The target was bacterial protein archease.

Target sequence: MKNYELLDHTADIGIIVYGETKEKAFESAAEAMFDLMCPLEKIQEKECFDIEVDGEDLESLLVTWLNELLYVFEVQKLLFRRFDVTLIGHNQLISHCYGERFDPKKHEITREIKAVTYNLLKIEQREDKWMIQVVFDI

Starting nanobody, numbered sequentially along the chain: QVQLQESGGGLVQAGGSLRLSCAVSGILVRNNYVYWYRQAPGKQRELVAIITPSGRLFYADSAKGRFTISRDNTKNTVYLQMDNLKPEDTAVYYCNAHVGLNNYWGQGTQVTVSS

The predicted pose of the binder on its target:
Amino acid sequence: MKNYELLDHTADIGIIVYGETKEKAFESAAEAMFDLMCPLEKIQEKECFDIEVDGEDLESLLVTWLNELLYVFEVQKLLFRRFDVTLIGHNQLISHCYGERFDPKKHEITREIKAVTYNLLKIEQREDKWMIQVVFDI
Amino acid sequence: QVQLQESGGGLVQAGGSLRLSCAVSGILVRNNYVYWYRQAPGKQRELVAIITPSGRLFYADSAKGRFTISRDNTKNTVYLQMDNLKPEDTAVYYCNAHVGLNNYWGQGTQVTVSS
């Protein structure tokens, strides 16, 4: 069902996600962020938008990337449902993001996410998986 | 129709070099992301290198410092220069182009590095 856990007791929304690689964990975080705004099953993959971001570390790459996705949704009216993070390097991330143009007759936005924050941010490698904890400002 | 054809593989001793080519038709390499992947027997296909439309270059950790991706826009060809080859580089090497919603692969070229 849902591939993320919600954090409790905040005015903002926090999530925890996992992935077998850091790329997969990043993909899971983006999927969770968009699912919180609009159920992913209602979003079709009709368009692909390519996103490259720069950052100083994994934390800044994640926050910058997720905020860029929100900006694209806000400006280009693209709702994303699937994310292919093809490379996370030391200072860079390349992704291909799939979705469709927002249609108010088809898509109901149940939450607005204003920004992705550094608050309570964790990116941890464990035995055979990665864990990401991230908080969204609503 | 988009087609990709790899060449330049073969048998080489450890420490040696090979240059792989990916000849592309149906799209312009200068306008598209082009990737090199490799797959060793019994392993999952893994990314090696990327060249972007803007000409930025990206490398997997296993390739950094030894491999160089480049392109020749007049020949519509992407290259992978592989130096200081090691037995663990033995794999089938594939080029790949991602165009809109479609994903195009070449047939692959075998690279075998002997110790």
């Amino acid at each position: 069902m849902k591939n993320y856990e919600l954090l409790d007791h905040t005015a903002d929304i926090g999530i925890i996600v996992y992935g077998e690689t850091k790329e997969k964990a990043f993909e899971s975080a983006a999927e969770a962020m968009f699912d919180l705004m609009c159920p992913l099953e209602k979003i079709q993959e009709k368009e692909c938008f390519d996103i490259e971001v720069d950052g100083e570390d994994l934390e800044s790459l994640l926050v910058t990337w997720l905020n860029e996705l929100l900006y694209v949704f806000e400006v280009q009216k693209l709702l994303f449902r699937r994310f292919d993070v093809t490379l996370i390097g030391h200072n860079q991330l390349i992704s291909h993001c799939y979705g469709e143009r927002f249609d108010p007759k088809k898509h109901e936005i149940t939450r607005e996410i204003k920004a992705v924050t550094y608050n309570l941010l964790k990116i941890e490698q464990r035995e055979d998986k990665w864990m990401i904890q991230v908080v969204f400002d609503i | 129709q988009v087609q990709l054809q790899e060449s330049g593989g073969g048998l080489v001793q450890a420490g040696g070099s090979l240059r792989l080519s990916c000849a592309v038709s149906g799209i312009l390499v200068r306008n598209n992301y082009v990737y090199w992947y490799r797959q060793a027997p019994g392993k999952q296909r893994e990314l090696v290198a990327i060249i972007t439309p803007s000409g930025r270059l990206f490398y997997a950790d296993s390739a950094k410092g030894r491999f160089t991706i480049s392109r020749d826009n007049t020949k519509n060809t992407v290259y992978l220069q592989m130096d200081n080859l090691k037995p663990e580089d033995t794999a089938v090497y594939y080029c790949n182009a991602h165009v809109g919603l479609n994903n195009y692969w070449g047939q692959g070229t075998q690279v075998t590095v002997s110790s």

The structures and effects on binding described here all came from computation, not experiment.

## Mutant 1: R56L

What R56L did, basically, was reduce predicted binding relative to the starting design, our first template. In CDR2, R56 had formed salt bridges with the target's E52 and D54. Leucine has no charge to offer that acidic pair, which probably explains why the mutant could not be placed reliably.

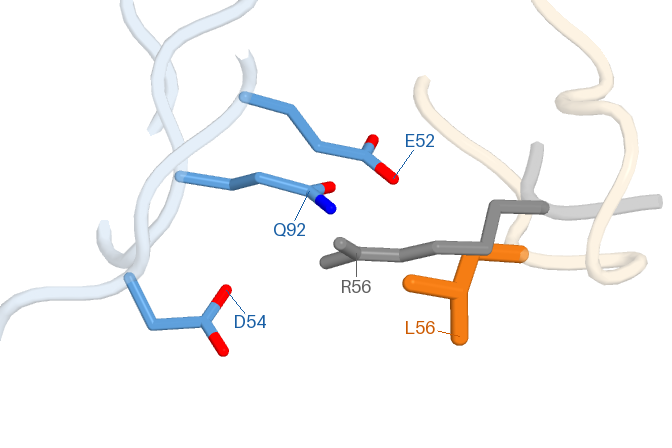
R56L near target E52, D54 and Q92, with the old side chain gray, the new one orange and target residues blue. The close-ups each come from a single predicted structure, whose polar contacts are dashed; the text goes by what most predictions agree on, which may be fewer bonds.

## Mutant 2: Y33R, R56G

When Y33R and R56G were applied, modelled contact with the target weakened, and the pose became uncertain. Y33, in CDR1, had lain against target D50, I94 and H96 and hydrogen-bonded to E52. Arginine might suit the acids, but the ring and the R56 salt bridges went together, so either loss could be responsible.

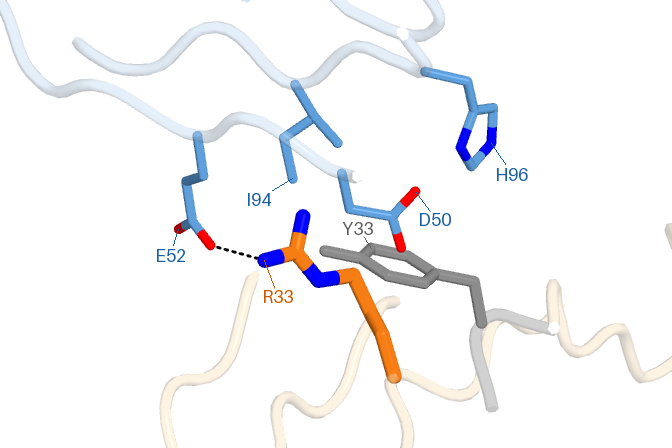
Y33R beside target D50, E52, I94 and H96.

## Mutant 3: I50N

In the I50N mutant, the predicted bond with the target was weaker than in the template. I50, in CDR2, had rested on target L87 and I94. A polar amide presumably made a poor partner for that hydrophobic patch, and no convincing pose emerged.

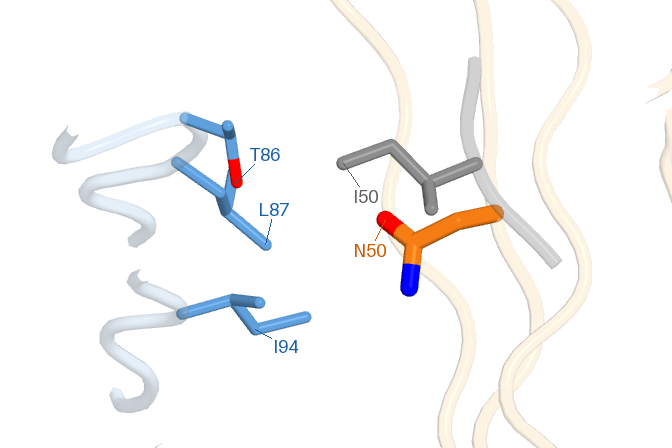
I50N with target T86, L87 and I94.

## Mutant 4: F58E, L101S

Once F58E and L101S were made, the modelled interaction was undermined. F58, in CDR2, had covered target L87, Q92 and I94, while L101, in CDR3, had leaned on target K46, E47 and Y98. Both replacements gave up nonpolar surface, a plausible reason the docking became unreliable.

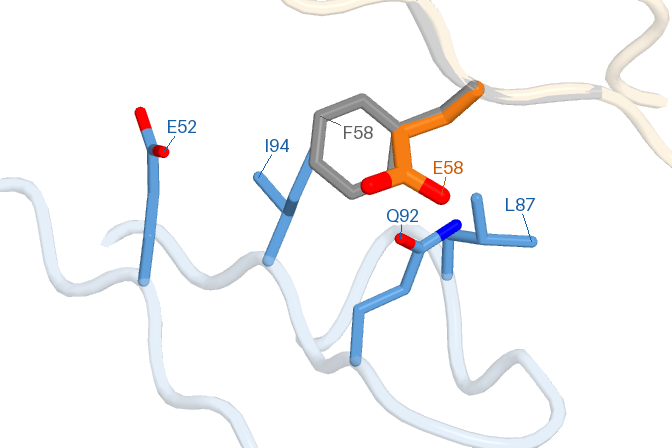
F58E, laid onto the template's pose, near target E52, L87, Q92 and I94.

## Mutant 5: F58R, Y59K

What F58R and Y59K did together was lower predicted binding, leaving the orientation unresolved. The neighboring Y59 had only grazed target L87, so I would suspect the loss of the F58 ring from the hydrophobic patch, though the two were not separated.

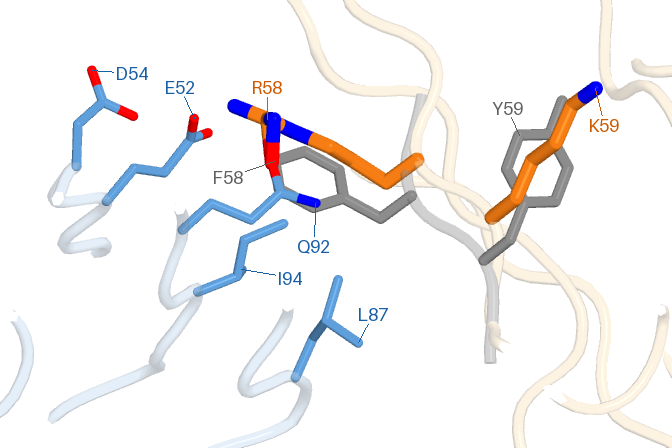
F58R and Y59K near target E52, D54, L87, Q92 and I94.

## Mutant 6: Y33D, L101I

With Y33D and L101I applied, computed contact weakened. Aspartate put a negative charge where the ring had met target D50 and E52, inviting repulsion, and isoleucine changed the branching of the side chain facing target Y98. Without a trustworthy pose, neither effect could be confirmed.

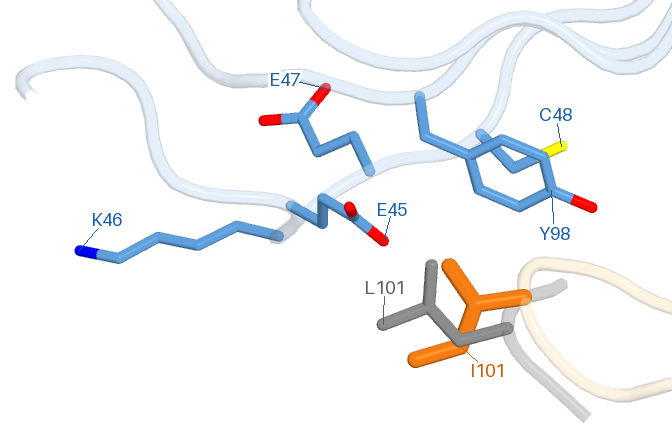
L101I beside target E45, K46, E47, C48 and Y98.

## Mutant 7: Y33N, Y35L, I50T, L101I

In the mutant carrying Y33N, Y35L, I50T and L101I, predicted binding was weaker than in the template. Y35, in CDR1, had touched target T86 and hydrogen-bonded to H96, a bond leucine cannot make. Positions 33 and 50 also became smaller and more polar, perhaps leaving too little packing to define a pose.

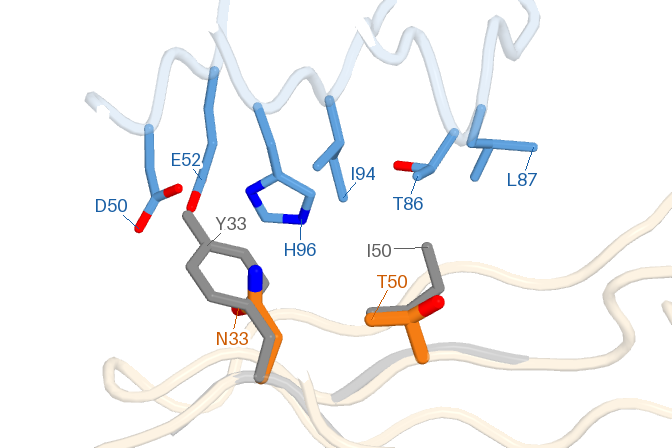
Y33N and I50T, laid onto the template's pose, with target D50, E52, T86, L87, I94 and H96.

## Mutant 8: Y35N, I50F, F58S, H98L

Once Y35N, I50F, F58S and H98L were made, the predicted interaction suffered. The binder's H98, in CDR3, had sat against target H96 and Y98, hydrogen-bonding to the latter. Leucine removed that polar group while the other replacements reshaped the surface facing target T86, L87 and I94. No dependable pose remained to apportion blame.

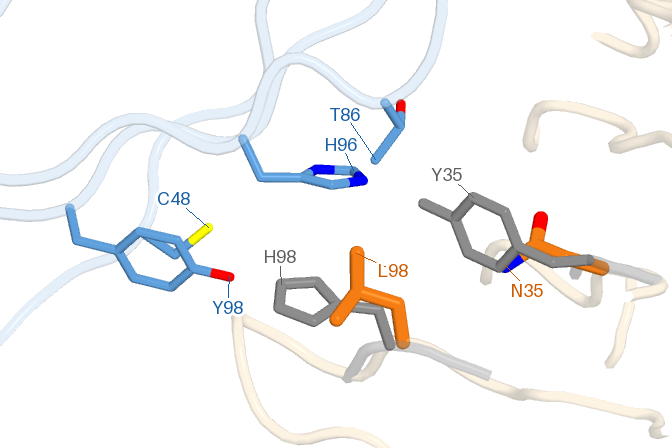
H98L and Y35N, laid onto the template's pose, near target C48, T86, H96 and Y98.

## Mutant 9: Y33R, I50L, H98F, L101F

What Y33R, I50L, H98F and L101F did was reduce modelled binding, again without a settled pose. Three of the new side chains were hydrophobic, but phenylalanine could not reproduce the hydrogen bond from binder H98 to target Y98. Shape and polar pairing may have mattered more than added nonpolar bulk.

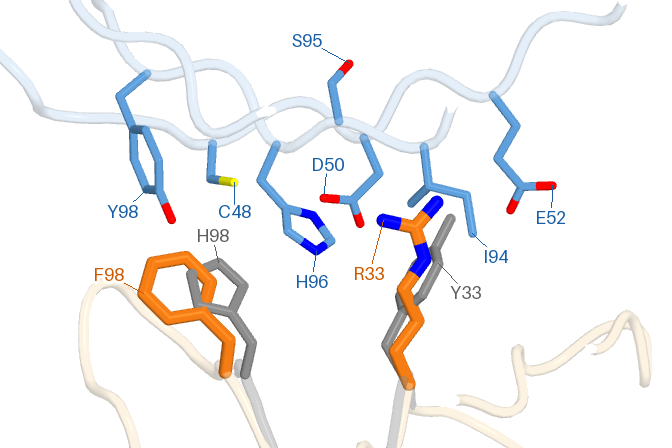
Y33R and H98F, laid onto the template's pose, with target C48, D50, E52, I94, H96 and Y98.

## Mutant 10: T52S, F58H

When T52S and F58H were applied, predicted contact strengthened, and this mutant became the template. H58 kept the ring's packing on target L87, Q92 and I94 and added hydrogen bonds to E52 and Q92. Binder Y35 also gained one to target T86. Serine at CDR2 position 52, like threonine, merely brushed target E52 and I94.

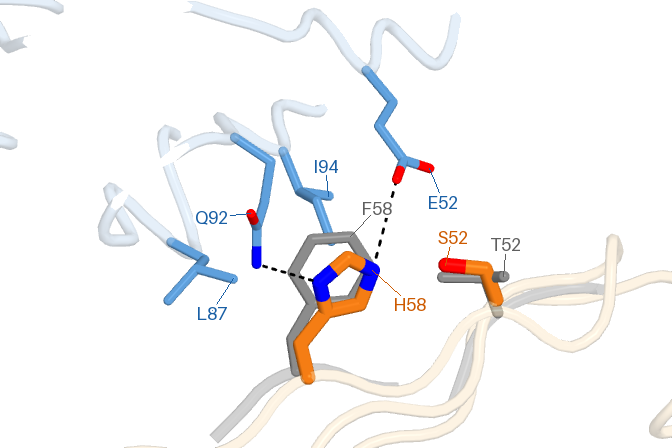
F58H and T52S near target E52, L87, Q92 and I94.

## Mutant 11: S52T

In the S52T mutant, the computed bond was weaker than in the new template, so serine stayed. Both side chains made only glancing contact with target E52 and I94, which left the difference unexplained.

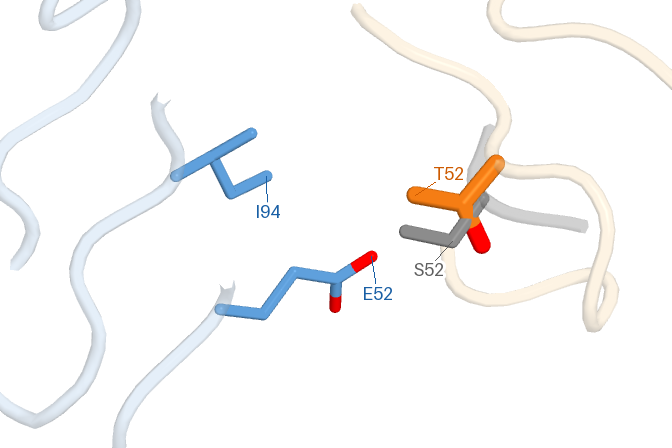
S52T beside target E52 and I94.

## Mutant 12: H58L

Once H58L was made, the predicted interaction was greatly strengthened, giving a new template. Leucine gave up both histidine hydrogen bonds and settled against target I88, Q92 and I94. Binder I50 likewise shifted from target L87 to I88, while Y33 picked up packing on E52, and H98 on D84. Y35 lost its hydrogen bond to target T86. I infer that a compact aliphatic group fitted this patch well enough to outweigh the polar losses.

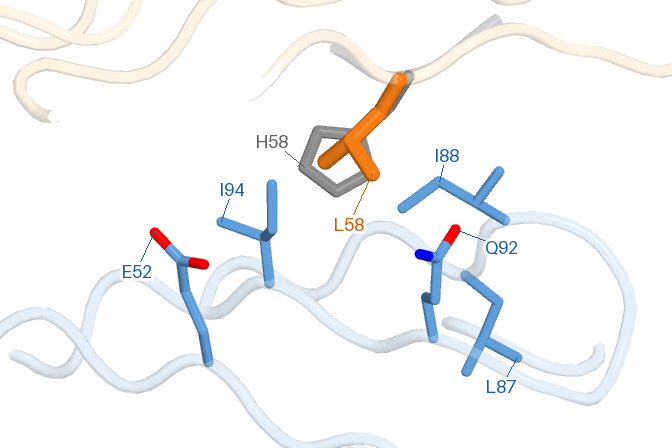
H58L among target E52, L87, I88, Q92 and I94.

## Mutant 13: Y33F

What Y33F did was cut predicted binding sharply, and it was not kept. The ring still lay on target D50, E52, I94 and H96, but the hydrogen bond to E52 went with the hydroxyl. Binder Y35, I50 and H98 also lost their packing on target T86, I88 and D84, respectively. In this template, the hydroxyl may have helped seat the wider interface.

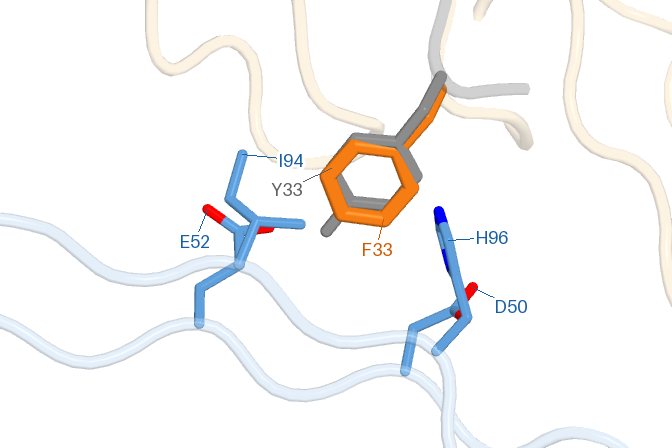
Y33F against target D50, E52, I94 and H96.

## Mutant 14: G100S

When G100S was applied, modelled contact weakened, so the template stood. This CDR3 position only skimmed target C48 and Y98 with either residue. Yet binder Y35, H98 and L101 lost packing on target T86, D84 and E45, respectively, suggesting that serine subtly repositioned the loop.

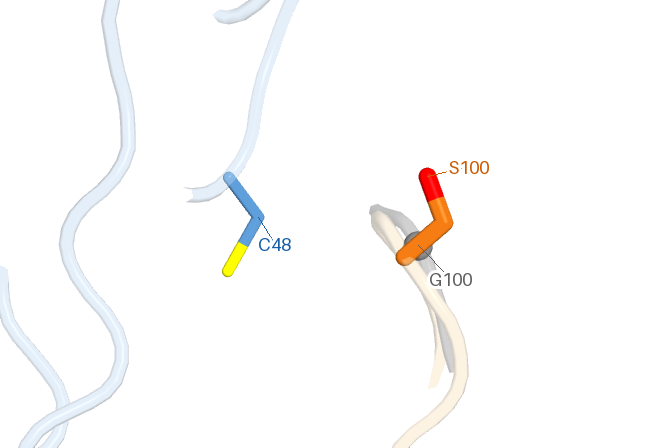
G100S beside target C48.

## Mutant 15: Y33V, Y35M, L58M, N103G

In the Y33V, Y35M, L58M and N103G mutant, predicted binding was far weaker than in the template, with no credible pose. N103, in CDR3, had scarcely reached target D84, and methionine kept position 58 hydrophobic. Losing both CDR1 rings, and their hydrogen bonds to target E52 and H96, seemed the likelier cause, though nothing isolated it.

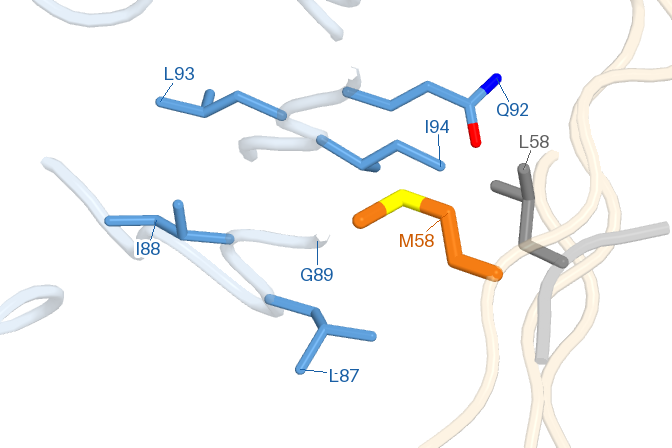
L58M near target L87, I88, Q92 and I94.

## Mutant 16: N32A, Y33F, S52T, G100S

Once N32A, Y33F, S52T and G100S were made, the predicted interaction was strengthened, and all four were kept. F33 retained the ring's packing without the bond to target E52, T52 and S100 stayed peripheral, and CDR1 position 32 made no lasting contact before or after. In CDR3, H98 left target D84 and gained hydrogen bonds to D50 and H96, while L101 traded target E45 for C48.

Three of these replacements had each lowered predicted binding alone, although S52T was tested in an earlier template. N32A was never tried alone, so it cannot take the credit. The combination may have allowed CDR3 to sit differently.

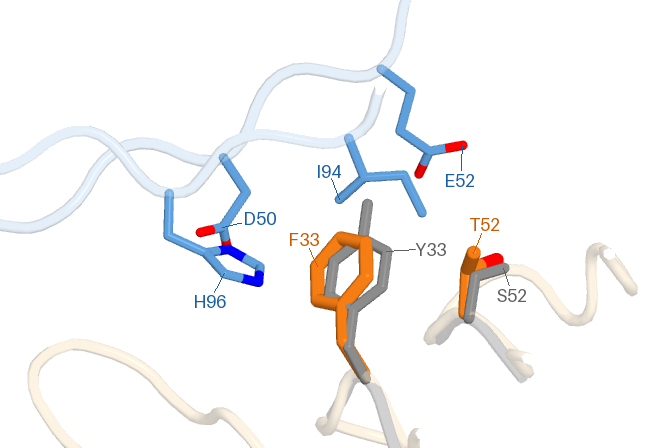
Y33F and S52T with target D50, E52, I94 and H96.

## What the predictions favored

Mutant 16 was the best overall, with a confidently modelled interface and far better predicted binding than the start. It differed by N32A, Y33F, F58L and G100S.

Final sequence: QVQLQESGGGLVQAGGSLRLSCAVSGILVRNAFVYWYRQAPGKQRELVAIITPSGRLLYADSAKGRFTISRDNTKNTVYLQMDNLKPEDTAVYYCNAHVSLNNYWGQGTQVTVSS

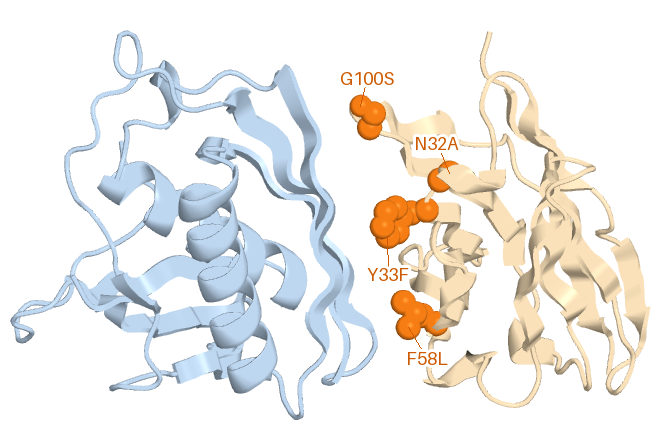
The final complex, with the target pale blue, the binder pale orange and side chains that differ from the start as orange spheres.

Against this target's strands, the predictions favored aliphatic side chains on the patch around I88 and I94: isoleucine at binder position 50 and, most clearly, leucine at 58. They favored arginine at 56 for the target's acidic E52 and D54, and an aromatic ring at 33 across target D50, E52, I94 and H96, with the hydroxyl dispensable only in combination with other replacements.

The best design also kept Y35 bonded to target H96, H98 bonded to target D50 and H96, L101 against target K46, E47, C48 and Y98, and N103 bonded to target Y98. None of these four binder positions was tested alone.

The predictions argued against leucine at 56 and asparagine at 50 and, less directly, against charge at 58 or losing the CDR1 rings. Replacements at 33, 52 and 100 depended on context and were best judged in combination.